The target is a cysteine-rich CPCC domain-containing protein from Streptomyces: MENSTETACRICGYDDSDALFDEYGVPQYVICPCCGNESGLGDDSVSQVRELRGLWVATGAPWAEPGMRPDDWDVLRQLTAVPPQWR

The starting design is a 91-residue minibinder: DDEKAKKRIIKIIEKILDAIDEKDDDEVQKIADKYDKFFYEKSLENEDDTFWLEMDALLDALKAGLTRNPEMREFMKELLEKLRDSIKEAQ

Folding the sequences together gives this model.
């Protein structure tokens, strides 16, 4: 069992230091402003995460909150932030 | 040996790009299905090099079958071209 809080989105790696899963692995049901995934819903396995990531990219990698997207944002750079265990 | 691997990967990417340009959705799916496991396993073996994750994510996206949409086709081509070019520039 992991003893660390997860703040990086399992799908896209977006990380604003807000807890997505707490230190006990309990989902916080936070919606990622980048890919739109809600922690705890459909992201329980690597297989599910990979499917959601593929669909997100296939639809143009849209931001759920477009106003939060950096001007120089790039999806390939964003993917470099995905936690290794969720790749 | 490393150069042979780079050439093989470039050829895979170029086959996908050609299939997208020809709008051959069956061929795009076939290539994505064929190589998805290869890139995925490489991403697990090479956490320091996110190229493999990026390729796996693109192949998963291609399997979603949205390259019929011209905007998505061009989006995917741009990403694939960036990755191909990154290999050509790497030492």
């Amino acid at each position: 069992m992991e003893n660390s809080t997860e703040t990086a989105c399992r799908i896209c790696g977006y990380d604003d230091s807000d807890a997505l899963f707490d230190e006990y692995g309990v989902p916080q049901y936070v919606i990622c402003p980048c890919c739109g995934n809600e922690s705890g819903l459909g992201d329980d396995s690597v297989s599910q995460v990979r499917e959601l990531r593929g669909l997100w990219v296939a639809t143009g990698a849209p931001w759920a909150e477009p106003g939060m997207r950096p001007d120089d944002w790039d999806v390939l750079r964003q993917l470099t932030a995905v936690p290794p265990q969720w790749r | 040996d490393d150069e042979k691997a780079k050439k093989r990967i470039i050829k895979i990417i170029e086959k996908i790009l050609d299939a997208i340009d020809e709008k051959d959705d069956d061929e795009v799916q076939k290539i994505a299905d064929k190589y998805d496991k290869f890139f995925y396993e490489k991403s697990l073996e090479n956490e320091d090099d996110t190229f493999w994750l990026e390729m796996d994510a693109l192949l998963d996206a291609l399997k979603a079958g949205l390259t019929r949409n011209p905007e998505m086709r061009e989006f995917m081509k741009e990403l694939l071209e960036k990755l191909r070019d990154s290999i050509k520039e790497a030492q």

The site on the target includes a helix carrying R50, R53, G54, V57 and A58, the loop after it at G60 and A61, another helix with V75, L76, L79 and T80, and a tail with V82 and R87. The binder faces it mainly with helices 3 and 4. All structures and effects on binding here are computed, not measured. Mutations are always in the binder, and each round starts from the best design so far.

Round 1 is A61E, in helix 3, where the alanine rests against target G54, V57 and A58. With this mutation, the binder is predicted to bind far less strongly. The model finds no convincing way to dock it. The likely reason is space: target glycine and alanine let the helices approach closely, leaving little room for a long, charged side chain.

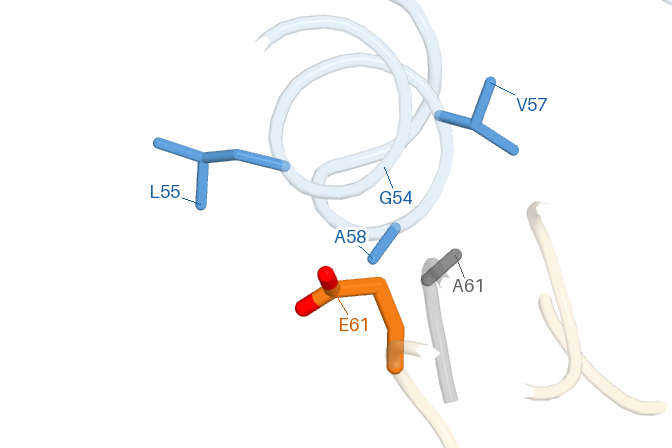
A61E beside target G54, L55, V57 and A58, with the old side chain gray, the new one orange and target residues blue. Dashes in these pictures mark polar contacts in a single prediction; the text goes by what most predictions agree on, which may be fewer bonds.

Round 2 combines D36W, T50S and F75N. Binder D36 forms a salt bridge with target R50, T50 touches target T80, and F75 lies on target V57 and G60. It would seem that these leave predicted affinity far lower. W36 lies against the arginine without pairing its charge, S50 keeps its contact, and N75 only grazes target A58, T59 and G60. Losing either the charge pair or the aromatic cover could be costly, but the round cannot separate them.

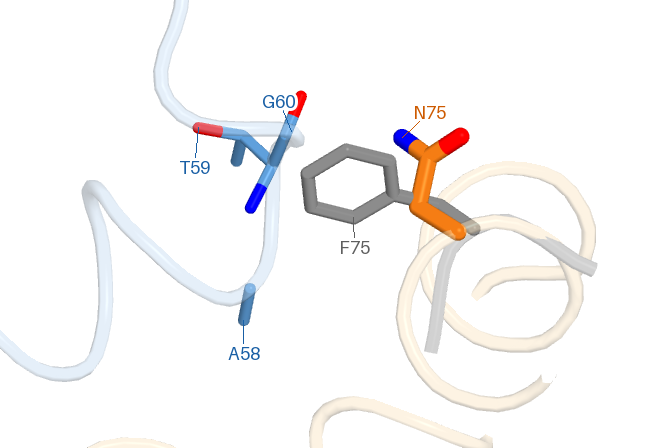
F75N near target A58, T59 and G60, with the old binder laid onto the new pose.

Round 3 is D36P alone, replacing the helix 2 aspartate that pairs with target R50. Against the target, this variant is predicted to perform far worse than the best design so far. No reliable pose emerges. Both replacements at 36 remove the negative charge, which may be the common problem, though proline can also disrupt the helix.

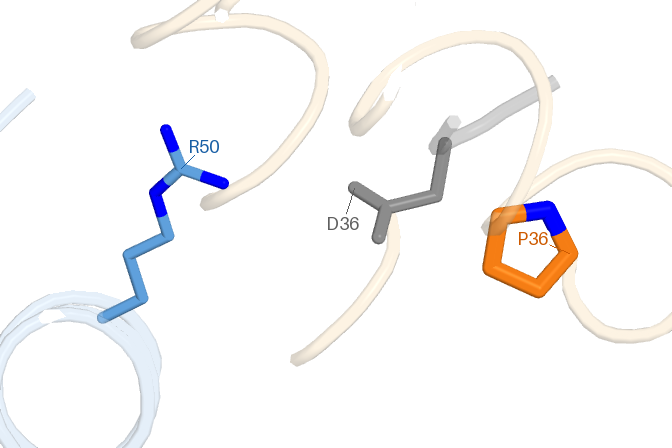
D36P next to target R50.

Round 4 brings Y40W, L44H and K82N. Binder Y40 sits against target R50, L44 just brushes target R87, and K82 pairs with target D74 while leaning on L76. When it comes to this trio, modelled binding gets much worse. The complex is too uncertain to read contacts from. Asparagine cannot keep the salt bridge and tryptophan may crowd the arginine, but neither can be singled out.

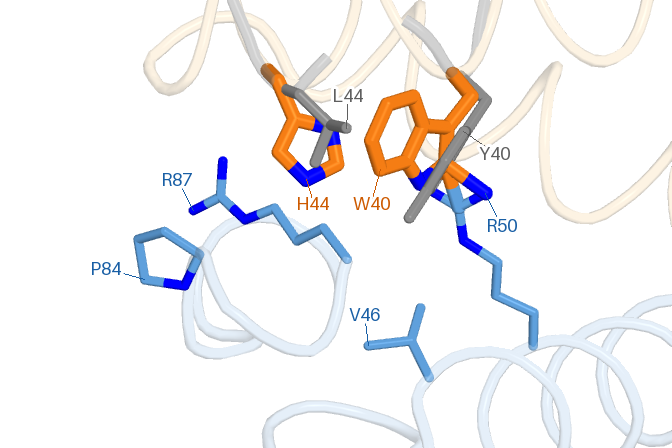
Y40W and L44H with target V46, R50, P84 and R87.

Round 5 is A61S, returning to the alanine against target G54, V57 and A58. Comparing predicted binding, the best design so far has a large advantage. The serine hydrogen bonds to the backbone of target G54 and A58, but packs only against A58, and binder F75 loses target V57. Together with the glutamate, this suggests a tight, nonpolar spot where even a hydroxyl disturbs the fit more than its hydrogen bonds repay.

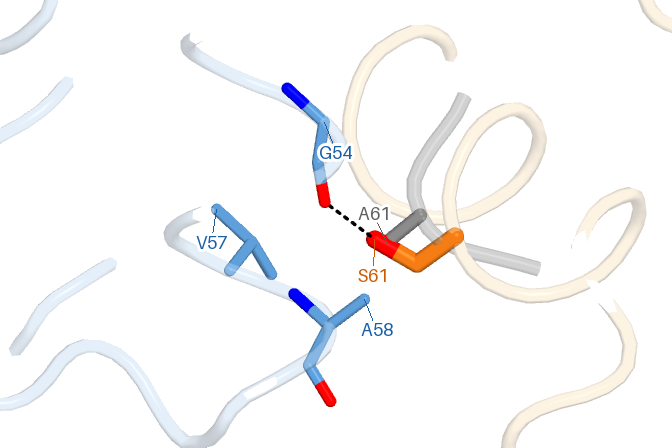
A61S with target G54, V57 and A58.

Round 6 combines T50I, A64R and F75W. Binder T50 touches target T80, A64 grazes target A58, and F75 covers target V57 and G60. With these on the binder, predicted binding is down. I50 adds target R87, R64 reaches target L55 and the backbone of E51, and W75 shifts onto target G60, A61 and V75. Meanwhile, binder D36 and D60 lose their salt bridges to target R50, and binder A61 loses target G54. The larger side chains may together push the binder out of its close fit.

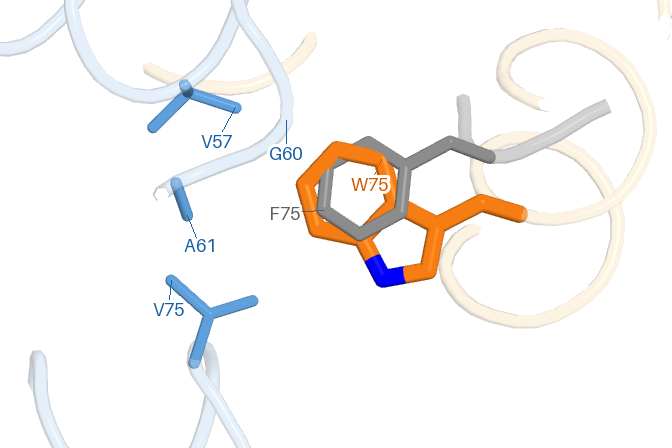
F75W with target V57, G60, A61 and V75.

Round 7 is F75M, changing only the helix 4 ring that lies on target V57 and G60. Edited this way, the binder is expected to bind far less strongly. It has no dependable docked pose. Methionine is hydrophobic too, so shape probably matters: a flat, rigid ring can cover the backbone exposed at a glycine better than a flexible chain can.

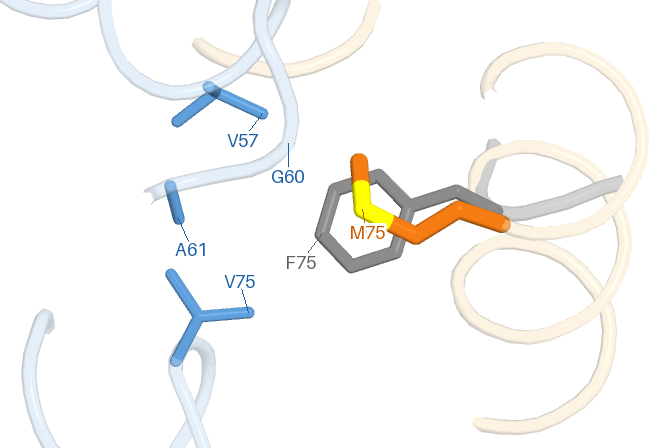
F75M near target V57, G60, A61 and V75.

Round 8 makes L53I, A61I and L79M. Binder L53 touches target V82 and R87, binder A61 faces target G54, V57 and A58, and binder L79 meets target V75 and L76. These appear to leave computed affinity much lower. The model cannot place the variant with confidence. A branched side chain in the cramped spot at 61 is a natural suspect given the earlier rounds, although the other mutations may contribute.

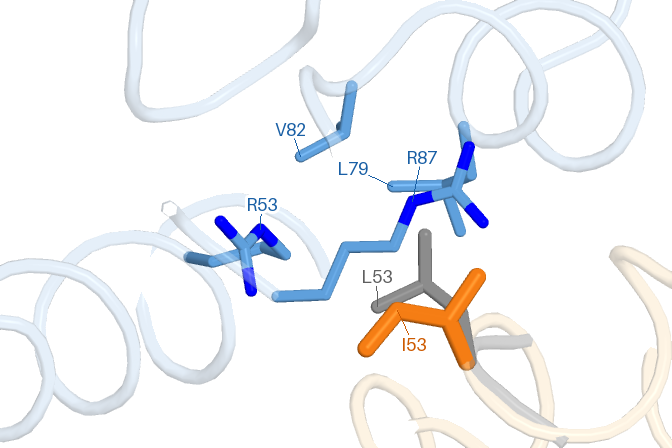
L53I near target R53, L79, V82 and R87, with the variant laid onto the earlier design's pose.

Round 9 is L53F, at the helix 3 leucine touching target V82 and R87. Against the target, this variant is predicted to perform far better, and it becomes the best design so far. The phenylalanine keeps those contacts and also reaches target R53 and L79, while binder A57 gains target L79. The ring probably fills a hollow that leucine only partly occupies. Aliphatic side chains flanked by arginines suit an aromatic group, which can lie against either kind.

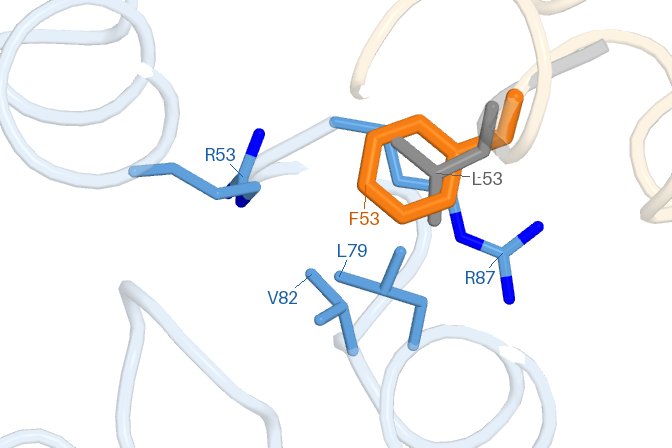
L53F among target R53, L79, V82 and R87.

Round 10, now with F53 in place, tries E47P, M72E and R84Q. Binder E47, in a loop, touches target P84 and makes a backbone hydrogen bond with target R87. M72 lies on target T59 and G60, and R84 has no lasting contact. For this combination, predicted binding stays about where it is, so it is not kept. P47 retains the hydrogen bond, E72 touches only T59, Q84 stays clear of the target, and binder F75 gains target A61. These positions seem tolerant, unless opposing effects cancel.

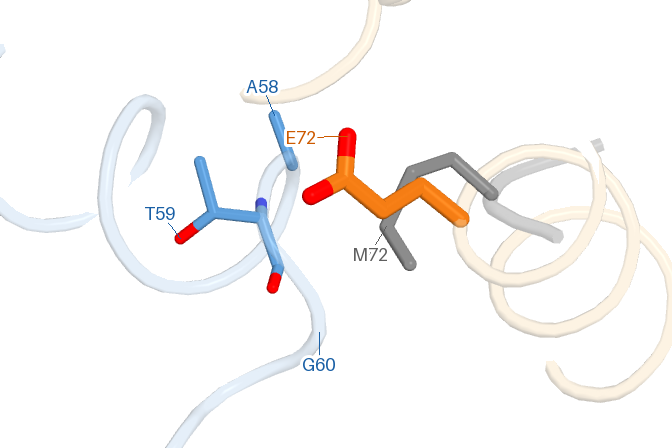
M72E beside target A58, T59 and G60.

Round 11 is E54L, at a helix 3 glutamate resting on target L76. Against the best design so far, predicted binding is roughly a tie, and the glutamate stays. The leucine touches target L76, L79 and T80, and binder L58 also reaches L76. However, binder L79 and L83 lose that same target leucine, and binder A57 loses target L79. Hydrophobic packing appears to be redistributed with no net benefit.

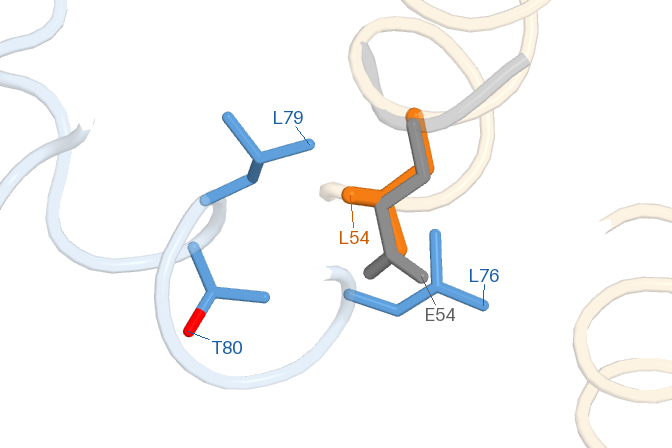
E54L with target L76, L79 and T80.

Round 12 is D56W, replacing a helix 3 aspartate that forms a salt bridge with target R50. With it on the binder, modelled binding is sharply down. The tryptophan packs against R50 and binder Y40 gains a hydrogen bond to it, but binder D36 and D60 lose their salt bridges as well. The bulky ring plausibly keeps the arginine from its remaining acidic partners.

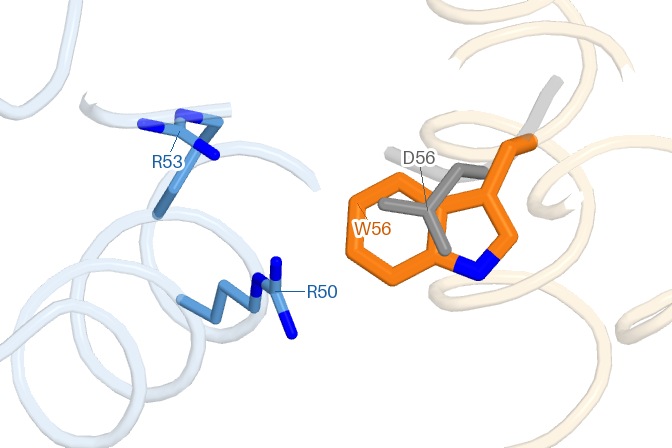
D56W next to target R50 and R53.

Round 13 isolates E47P, at the loop residue touching target P84 and hydrogen bonding with R87. With this mutation alone, the binder is predicted to bind about as strongly, and the best design so far is unchanged. The P84 contact goes and the backbone hydrogen bond remains, which suggests the glutamate side chain contributes little.

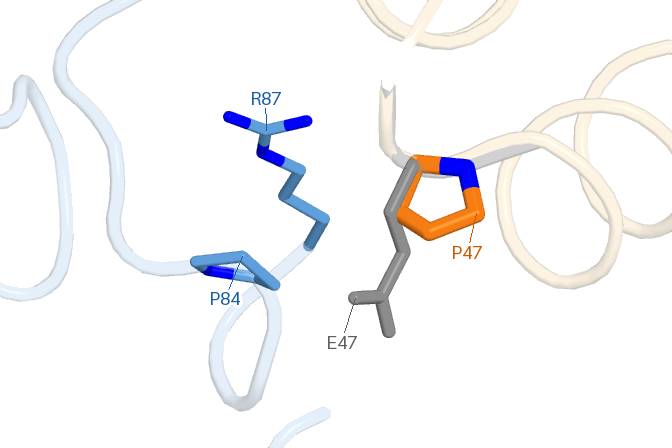
E47P near target P84 and R87.

Round 14 combines E47P, D56S and M72E. Binder E47 contacts target P84 and R87, D56 pairs with target R50, and M72 lies on target T59 and G60. It would seem that this set leaves predicted affinity higher, and all three mutations are carried forward. P47 and E72 behave as in round 10, while S56 hardly reaches R50. Binder Y40 gains a hydrogen bond to the backbone of target R87, and F75 gains target A61.

The comparison with round 10 hints at D56S, but it is never tested alone, and that round also included R84Q. Evidently the design can do without the salt bridge at 56, so the trouble with tryptophan there was more likely its bulk.

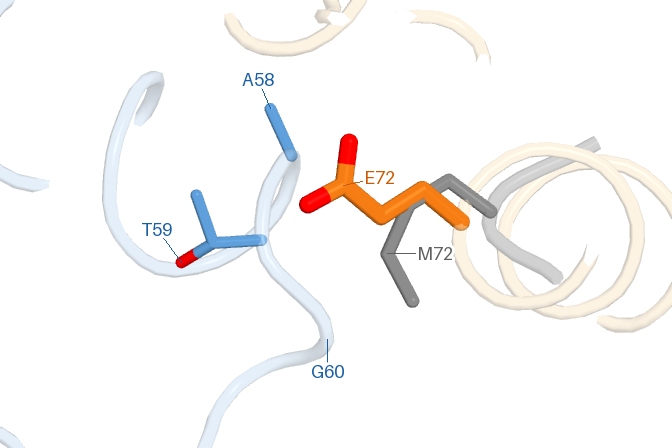
M72E with target A58, T59 and G60.

Round 15 is A64F, at a helix 3 alanine that only skims target G54, L55 and A58. This variant is predicted to perform on par with the best design so far, and it is not kept. The ring settles on target E51 and L55, and binder D60 adds packing against target R50. This edge of the site seems to have room for a large group without rewarding it.

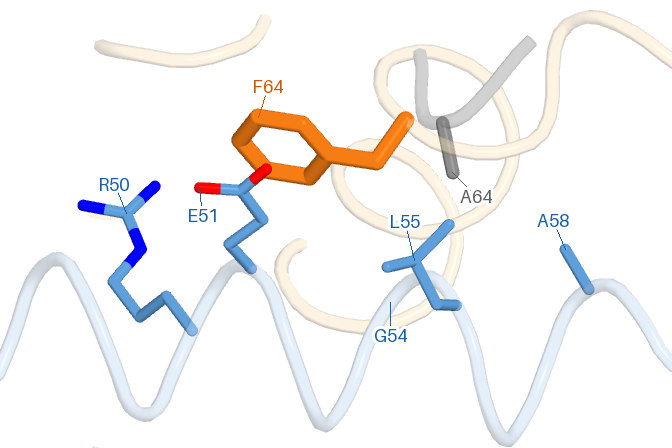
A64F near target R50, E51, G54, L55 and A58.

Round 16 is F75Y, at the ring now covering target V57, G60 and A61. Here, computed binding stays about the same, and phenylalanine is retained. Tyrosine keeps G60 and A61 but loses V57. Set beside the methionine result, this supports the idea that a phenyl-sized ring is what counts, with the hydroxyl merely tolerated.

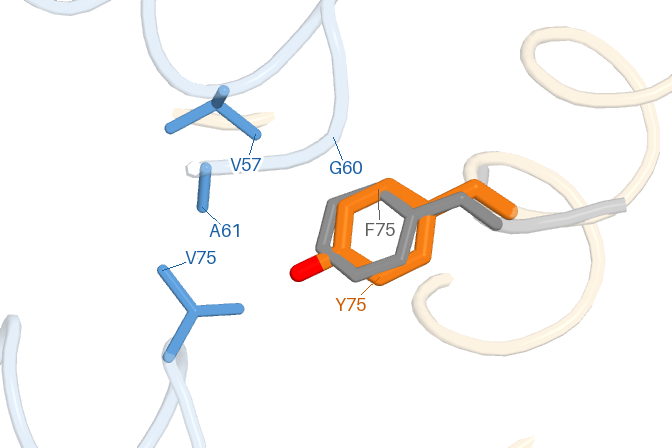
F75Y with target V57, G60, A61 and V75.

Round 17 makes F53K, E54D and D60E. Binder F53 sits among target R53, L79, V82 and R87, E54 rests on target L76, and D60 pairs with target R50. On predicted binding, the advantage goes to the best design so far by a wide margin. The variant yields no trustworthy pose. Lysine removes the ring and puts a positive charge near target arginines, a plausible cause, though the altered lengths of the acidic side chains could also matter.

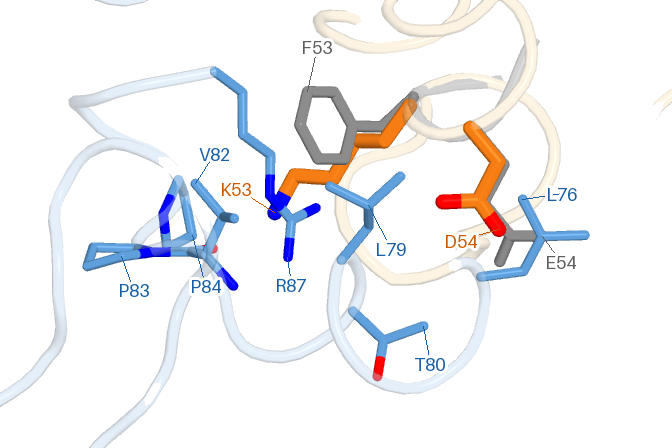
F53K and E54D near target L76, L79, T80, V82 and R87, with the variant laid onto the earlier design's pose.

The best design overall comes from round 14 and carries E47P, L53F, D56S and M72E. Its interface is modelled with confidence, and it is predicted to bind far better than the starting design.

Its sequence is: DDEKAKKRIIKIIEKILDAIDEKDDDEVQKIADKYDKFFYEKSLENPDDTFWFEMSALLDALKAGLTRNPEEREFMKELLEKLRDSIKEAQ

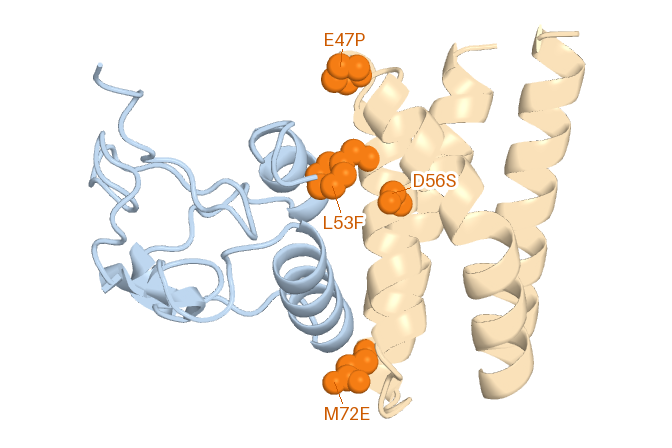
The final complex, with the target pale blue, the binder pale orange and side chains that differ from the start as orange spheres.

For this target, the predictions favor phenylalanine at binder position 53, among target R53, L79, V82 and R87, and phenylalanine or tyrosine at 75, over the target's G60 loop. Between them, position 61 does best as alanine, tight against target G54, V57 and A58. The best design also keeps binder Y40 and D60 at target R50, and binder L79, K82 and L83 around target L76, with K82 pairing with target D74. None of those is tested alone, so their individual worth is uncertain.

The predictions argue against larger or polar side chains at binder 61, losing the ring at 75, proline at 36, and bulk at 56, where serine is acceptable. Positions 47, 54, 64 and 72 appear more forgiving, but the extra hydrophobic contact tried at 54 and 64 brings no predicted gain.